Designing a nanobody against an AbrB/MazE/SpoVT family protein

An aspartate on a short loop is the most distinctive residue of this site, offering a binder both a negative charge and a stretch of backbone for hydrogen bonding. It belongs to the target, an AbrB/MazE/SpoVT family DNA-binding domain-containing protein from Salipaludibacillus agaradhaerens. Every structure and binding effect described here comes from computation, and none has been measured.

Target sequence: MENAHHLTLINTHLTCTFSRHQTVRLPYELRKKLPFLQRESVSVIFGDNQHEIKIVRPGPESYHNEMSVNKNGTIRIPSEIKKFMSIKEGDVLSIFLFHNHEGLVLYRC

Starting nanobody: QVQLVESGGALVQPGGSLRLSCAASGFTVGSKAMRWYRQAPGKEREWVAGMAGGSSHTSYEDSVKGRFTISRDDARNTVYLQMNSLKPEDTAVYYCNVYVEREYWGQGTQVTVSS

Residues are numbered sequentially along each chain, with no antibody numbering scheme. In the starting model, the nanobody's K32, A33 and G53 gather around that aspartate, the target's D48. The framework also takes part: W47 rests on the target's F46, E80 and K83, D62 forms a salt bridge with K83, and Y37 and W105 lie against its H64. Each step makes one or more swaps in the template, meaning the best design so far, and is judged against it.

Step 1. Is the variant with K32R, Y99H and R102K predicted to enhance binding to the target? No, it is predicted to reduce binding. In CDR1, R32 keeps the salt bridge that lysine makes with the target's D48, but lies near the like charge of its K54. In CDR3, Y99 covers the target's strand residues I45, K54 and V56; the smaller histidine gains a hydrogen bond to K54 and lets go of V56. Position 102, also in CDR3, has no lasting contact either way. Charge repulsion and reduced nonpolar cover are both plausible costs, and this step cannot separate them.

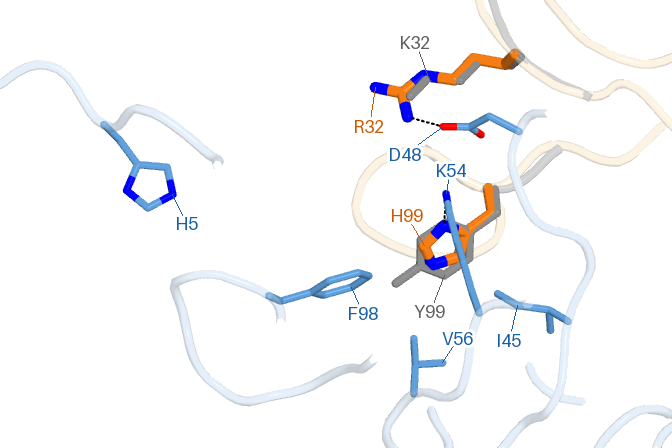
Y99H and K32R near the target's I45, D48, K54 and V56, with old side chains in gray, new ones in orange and target residues in blue. Only one of the repeated predictions is pictured each time, with dashes for its possible hydrogen bonds; only those that persist from model to model count as bonds in the text.

Step 2. Should we expect G30S, H57R and E101G to leave binding intact, or change it? Change it, much for the worse, according to the prediction. H57 in CDR2 lies against the target's Q50 and F84 and hydrogen bonds to the F84 backbone. Arginine keeps all of this and adds hydrogen bonds to S86 and the K83 backbone. Position 30 in CDR1 stays free of the target, and G101 in CDR3 only grazes its H5. The contacts do not explain the loss, though exchanging glycines in and out could alter the loops' shapes.

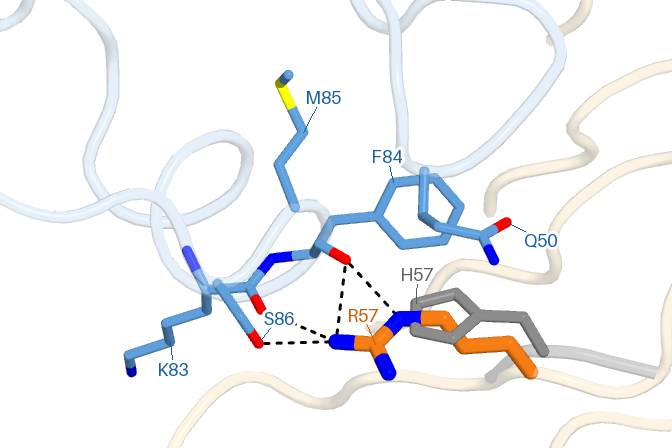
H57R beside the target's Q50, K83, F84 and S86.

Step 3. Is the variant with K32R, H57R and E103L predicted to be the better binder? No, it is predicted to be far worse. R32 still pairs with the target's D48, but this time R57 reaches only Q50 and leaves F84. In CDR3, leucine gives up the hydrogen bond from E103 to the target's N65 and settles against I45 and S62. Nearby contacts shift too: the nanobody's A33 and R35 make new contacts with the target's F46, A33 no longer bonds to the D48 backbone, and A52 leaves N49. The lost polar anchors may matter, but no single swap can be blamed.

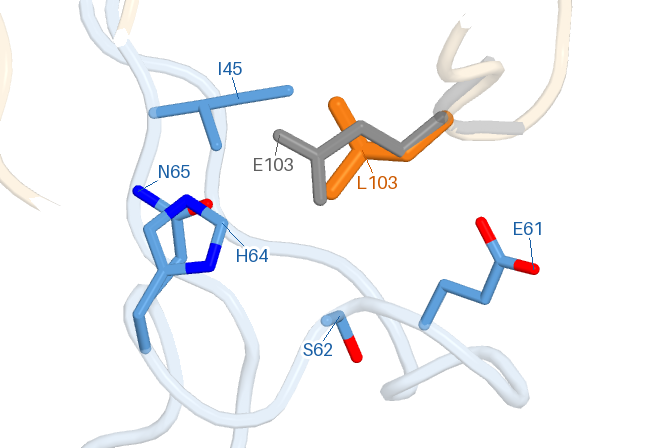
E103L among the target's I45, S62 and N65.

Step 4. Does Y104W enhance predicted binding? No, it is essentially unaltered. Neither aromatic ring at this CDR3 position holds a steady contact with the target, so the larger one appears to have nothing to offer. The backbone hydrogen bond between the nanobody's A33 and the target's D48 drops out, which suggests that losing this bond alone need not be costly.

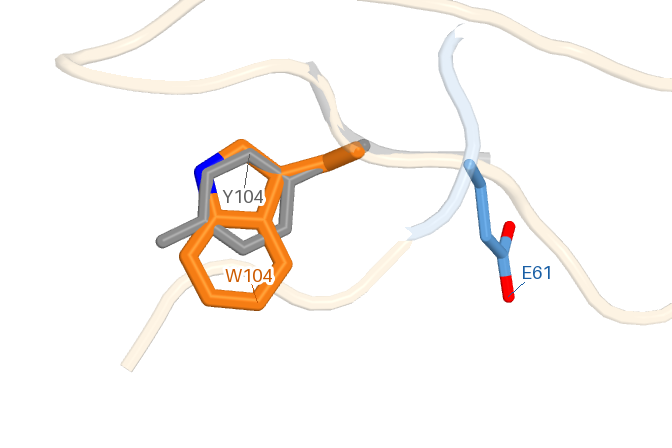
Y104W with the target's E61.

Step 5. Should we expect G30S, H57N and E101G to preserve binding, or change it? Change it: predicted binding is far worse. The short asparagine touches and hydrogen bonds to the target's Q50, but loses histidine's hold on the F84 ring and backbone. Positions 30 and 101 make no lasting contact. Every variant lacking H57 has fared badly, which hints that its compact ring suits the space between Q50 and F84. However, G30S and E101G also appear in step 2 and could account for both of those results.

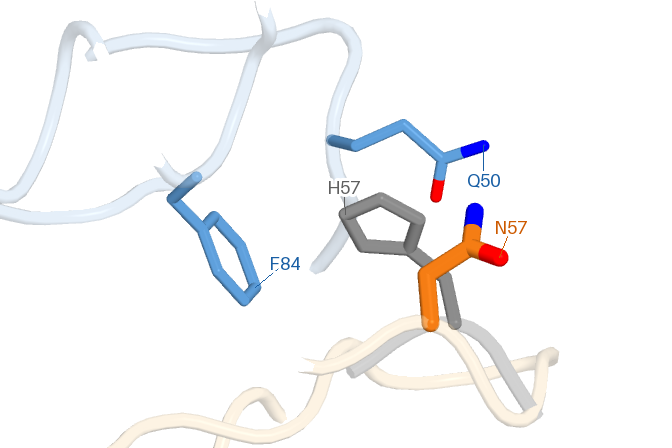
H57N next to the target's Q50 and F84.

Step 6. Is the Y104P variant predicted to be the better binder? Yes, it is predicted to be better, and it becomes the template. Like tyrosine, proline here has no steady contact with the target. Elsewhere, the nanobody's A33 now touches the target's F84, and K32 comes near the like-charged K54. Proline restricts the backbone in a way that tyrosine and tryptophan do not, so it may hold CDR3 in a useful shape, although the contacts do not establish this.

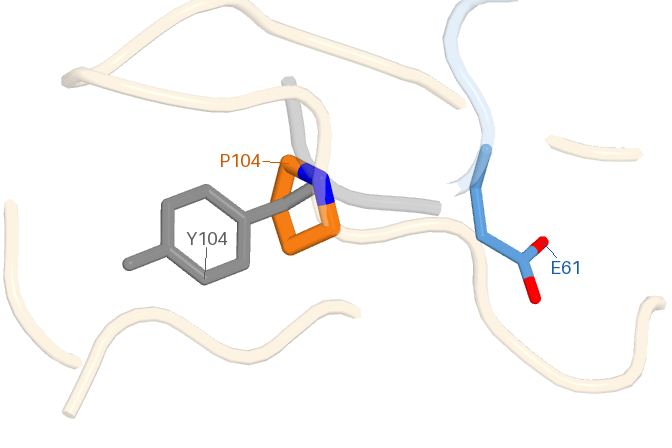
Y104P with the target's E61.

Step 7. Does G53L enhance binding in the model? No, it sharply reduces predicted binding. G53 in CDR2 hydrogen bonds, backbone to backbone, with the target's D48. Leucine keeps that bond and presses its side chain against D48, while the nanobody's A33 loses both its bond to the D48 backbone and its contact with F84, hydrogen bonding to D48 in a different way. A bulky nonpolar group beside a charged residue probably crowds this close approach.

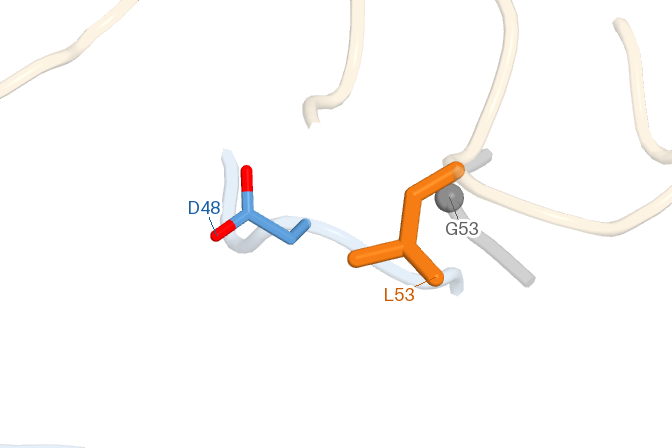
G53L against the target's D48.

Step 8. Should we expect G50S, S59G and Y99R to leave binding as it is, or change it? Change it, with a large predicted loss. In CDR2, S50 gains a firmer contact with the target's F84, whereas G59 almost abandons the one serine makes. R99 keeps only I45, losing K54 and V56, and the nanobody's A33 and A52 both come away from F84. A positive side chain seems a poor match for a largely nonpolar patch that includes a lysine, though the thinner cover on F84 could matter as much.

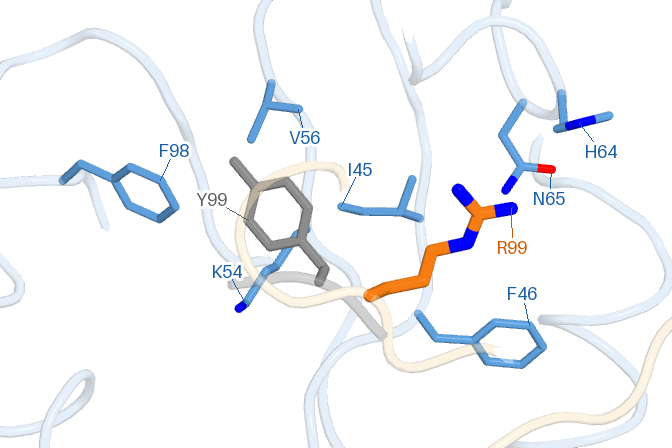
Y99R near the target's I45, K54 and V56.

Step 9. Is the variant with R35K, G50A and Y99W predicted to be the better binder? Yes, it is predicted to be better, and all three swaps join Y104P in the template. K35 in CDR1 lies on the target's F46, as arginine does. Where G50 only brushes F84, alanine's methyl group meets both F46 and F84. W99 keeps tyrosine's contacts with I45, K54 and V56 and extends to F98, while the nanobody's A33 slips off F84. Fuller nonpolar packing at positions 50 and 99 is a reasonable explanation, but the credit belongs to the swaps as a group.

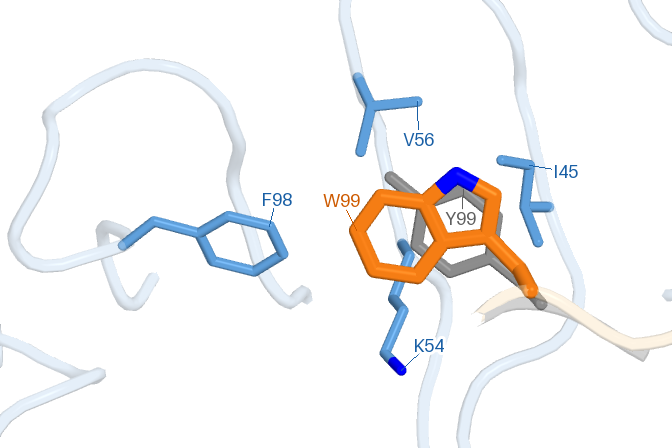
Y99W over the target's I45, K54, V56 and F98.

Step 10. Are A50L, G53T and S59N together predicted to enhance binding? No, the prediction is far worse, and the model cannot place the nanobody on the target with confidence. In the template, A50 and S59 sit against the target's F84, A50 also meets F46, and G53 bonds to D48. All three CDR2 positions grow at once, so crowding is a likely cause, but there are no trustworthy new contacts to confirm it.

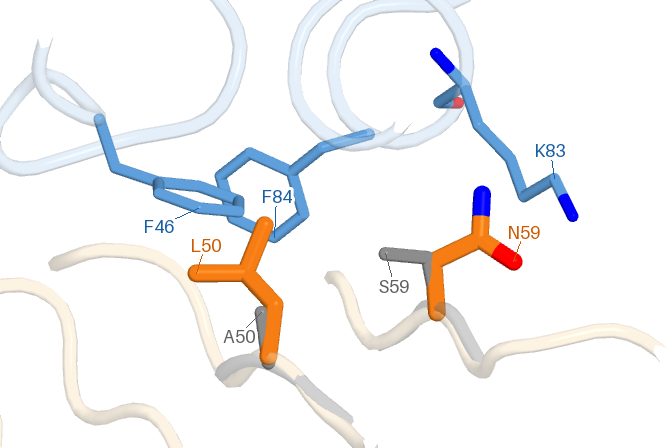
A50L and S59N, overlaid on the template's pose, near the target's F46, K83 and F84.

Step 11. Should we expect S55T to leave binding intact, or change it? Leave it intact, as far as the prediction can tell. Serine at this CDR2 position only skims the target's Q50, and threonine does the same. The position seems to lie at the rim of the interface, where an extra methyl group neither helps nor hinders. The template keeps serine.

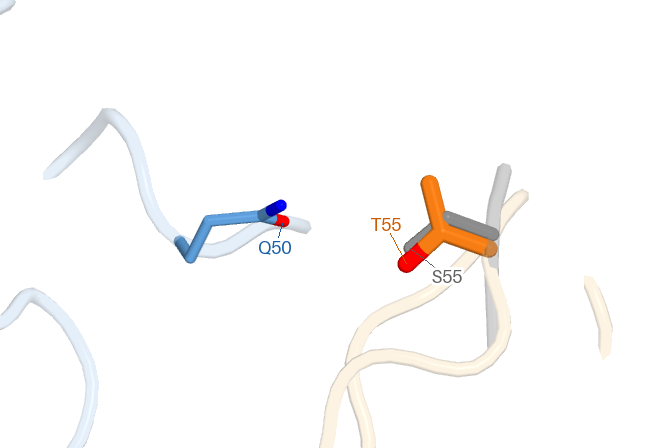
S55T beside the target's Q50.

Step 12. Is the A52T variant predicted to be the better binder? No, it is predicted to be worse. A52 in CDR2 fits against the target's N49 and F84. Threonine keeps both and adds Q50, but the backbone bond between the nanobody's A33 and the target's D48 disappears. Since step 4 loses that bond without harm, it is unlikely to be the whole explanation. The branched side chain may simply fit this space less comfortably.

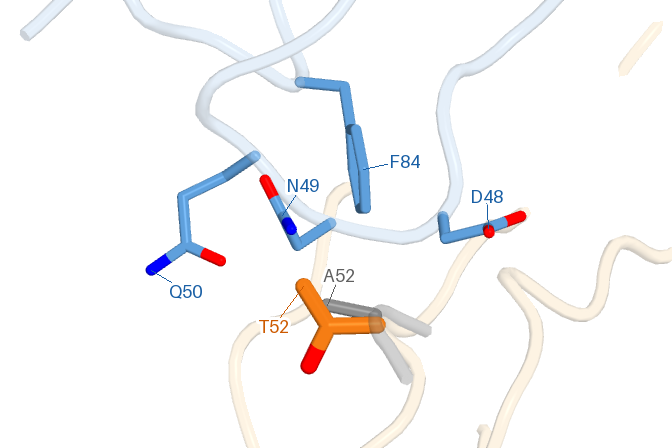
A52T among the target's D48, N49, Q50 and F84.

Step 13. Does G53A enhance predicted binding? No, it stays about the same, and glycine remains in the template. Alanine preserves the backbone hydrogen bond to the target's D48 and adds a side-chain contact with it, while the nanobody's K32 is no longer close to the target's K54. Read alongside step 7, this suggests that position 53 has room for a methyl group but not for leucine.

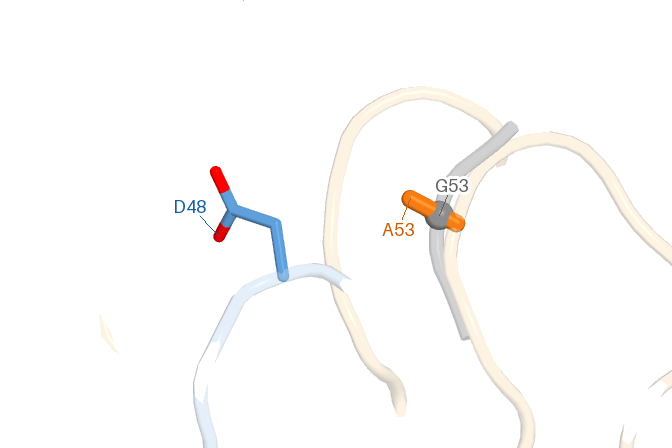
G53A against the target's D48.

Step 14. Should we expect A50W to preserve binding, or change it? Change it, and the prediction is much worse, with no reliable bound arrangement. Tryptophan might seem a natural partner for the target's F46 and F84, but alanine already reaches both. The gap is probably far too small for an indole ring, a reading that also fits the variant carrying leucine here in step 10.

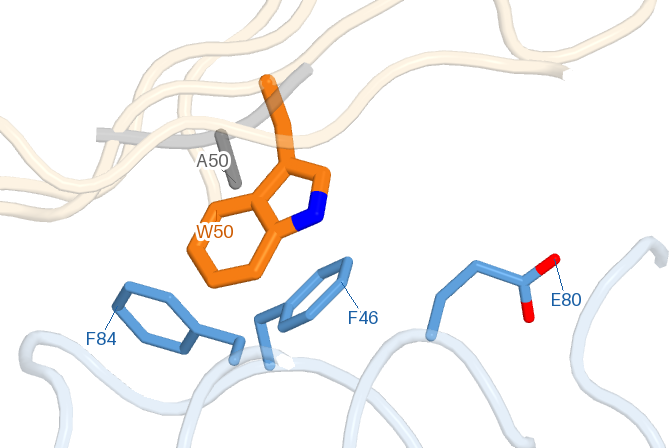
A50W near the target's F46, E80 and F84.

Step 15. Is the N97F variant predicted to be the better binder? No, it is predicted to be far worse. N97 at the base of CDR3 makes only glancing contact with the target's H64, and phenylalanine makes no steady contact at all. The nanobody's E103 also loses its hydrogen bond to the target's N65, as happens with the leucine swap in step 3. The small polar residue may support the loop's shape, which a large ring would disturb.

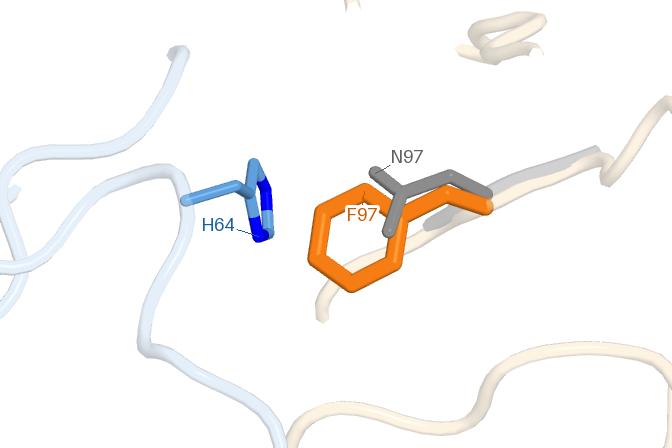
N97F with the target's H64.

Step 16. Are S31N, A52G and G53V together predicted to enhance binding? No, they are predicted to reduce it greatly, and the model finds no convincing placement. In the template, S31 in CDR1 grazes the target's D48, A52 rests on N49 and F84, and G53 bonds to the D48 backbone. Glycine removes a packing methyl group at 52, while valine adds branched bulk at 53. The result fits a size limit at 53, though it does not isolate that swap.

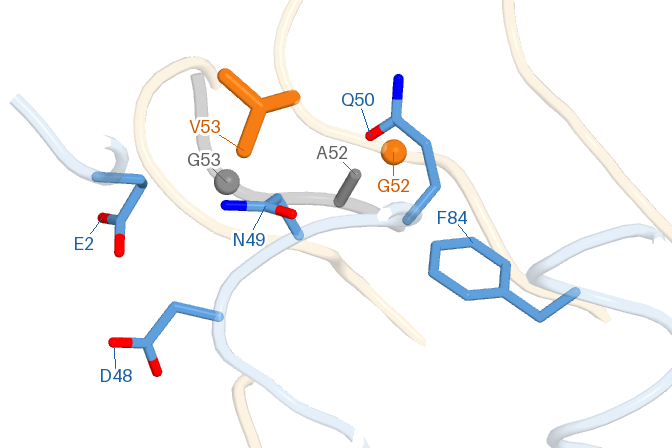
G53V and A52G near the target's D48, N49, Q50 and F84.

The best design overall is the template from step 9, which carries R35K, G50A, Y99W and Y104P. It is predicted to bind far better than the starting nanobody, and its interface is modelled with confidence.

Final nanobody: QVQLVESGGALVQPGGSLRLSCAASGFTVGSKAMKWYRQAPGKEREWVAAMAGGSSHTSYEDSVKGRFTISRDDARNTVYLQMNSLKPEDTAVYYCNVWVEREPWGQGTQVTVSS

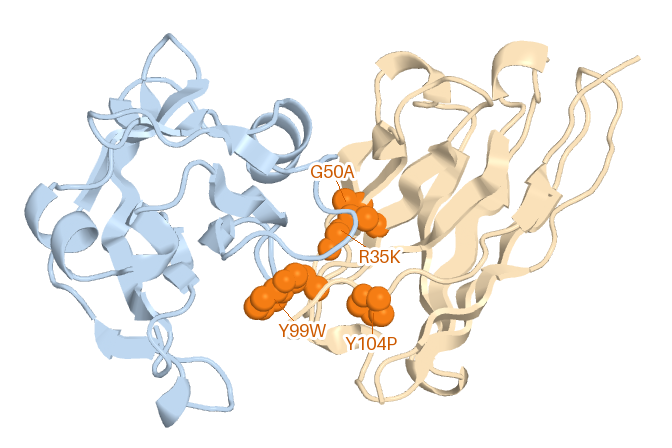
The whole final complex, with the target in pale blue, the nanobody in pale orange and the side chains that differ from the start as orange spheres.

For this target, the predictions favor small side chains where the nanobody approaches closely. At the target's D48 loop, that means glycine or alanine at 53 and alanine at 52, with A33 alongside and K32 supplying the salt bridge. At the target's F46 and F84, the best design uses A50, flanked by K35, W47, H57 and S59. The room for a large aromatic is at 99, where tryptophan spans the target's I45, K54, V56 and F98, although its benefit appears only in company with other swaps.

Around this core, the predictions favor proline at 104 and the small polar N97, with E103 bonding to the target's N65. The framework contacts of D62 with the target's K83, and of Y37 and W105 with its H64, persist in the best design but are never tested by a swap. The predictions argue against bulk at 50, 53 and 97 and against threonine at 52. Less certainly, since these swaps never come alone, they also discourage replacing H57 or putting histidine or arginine at 99.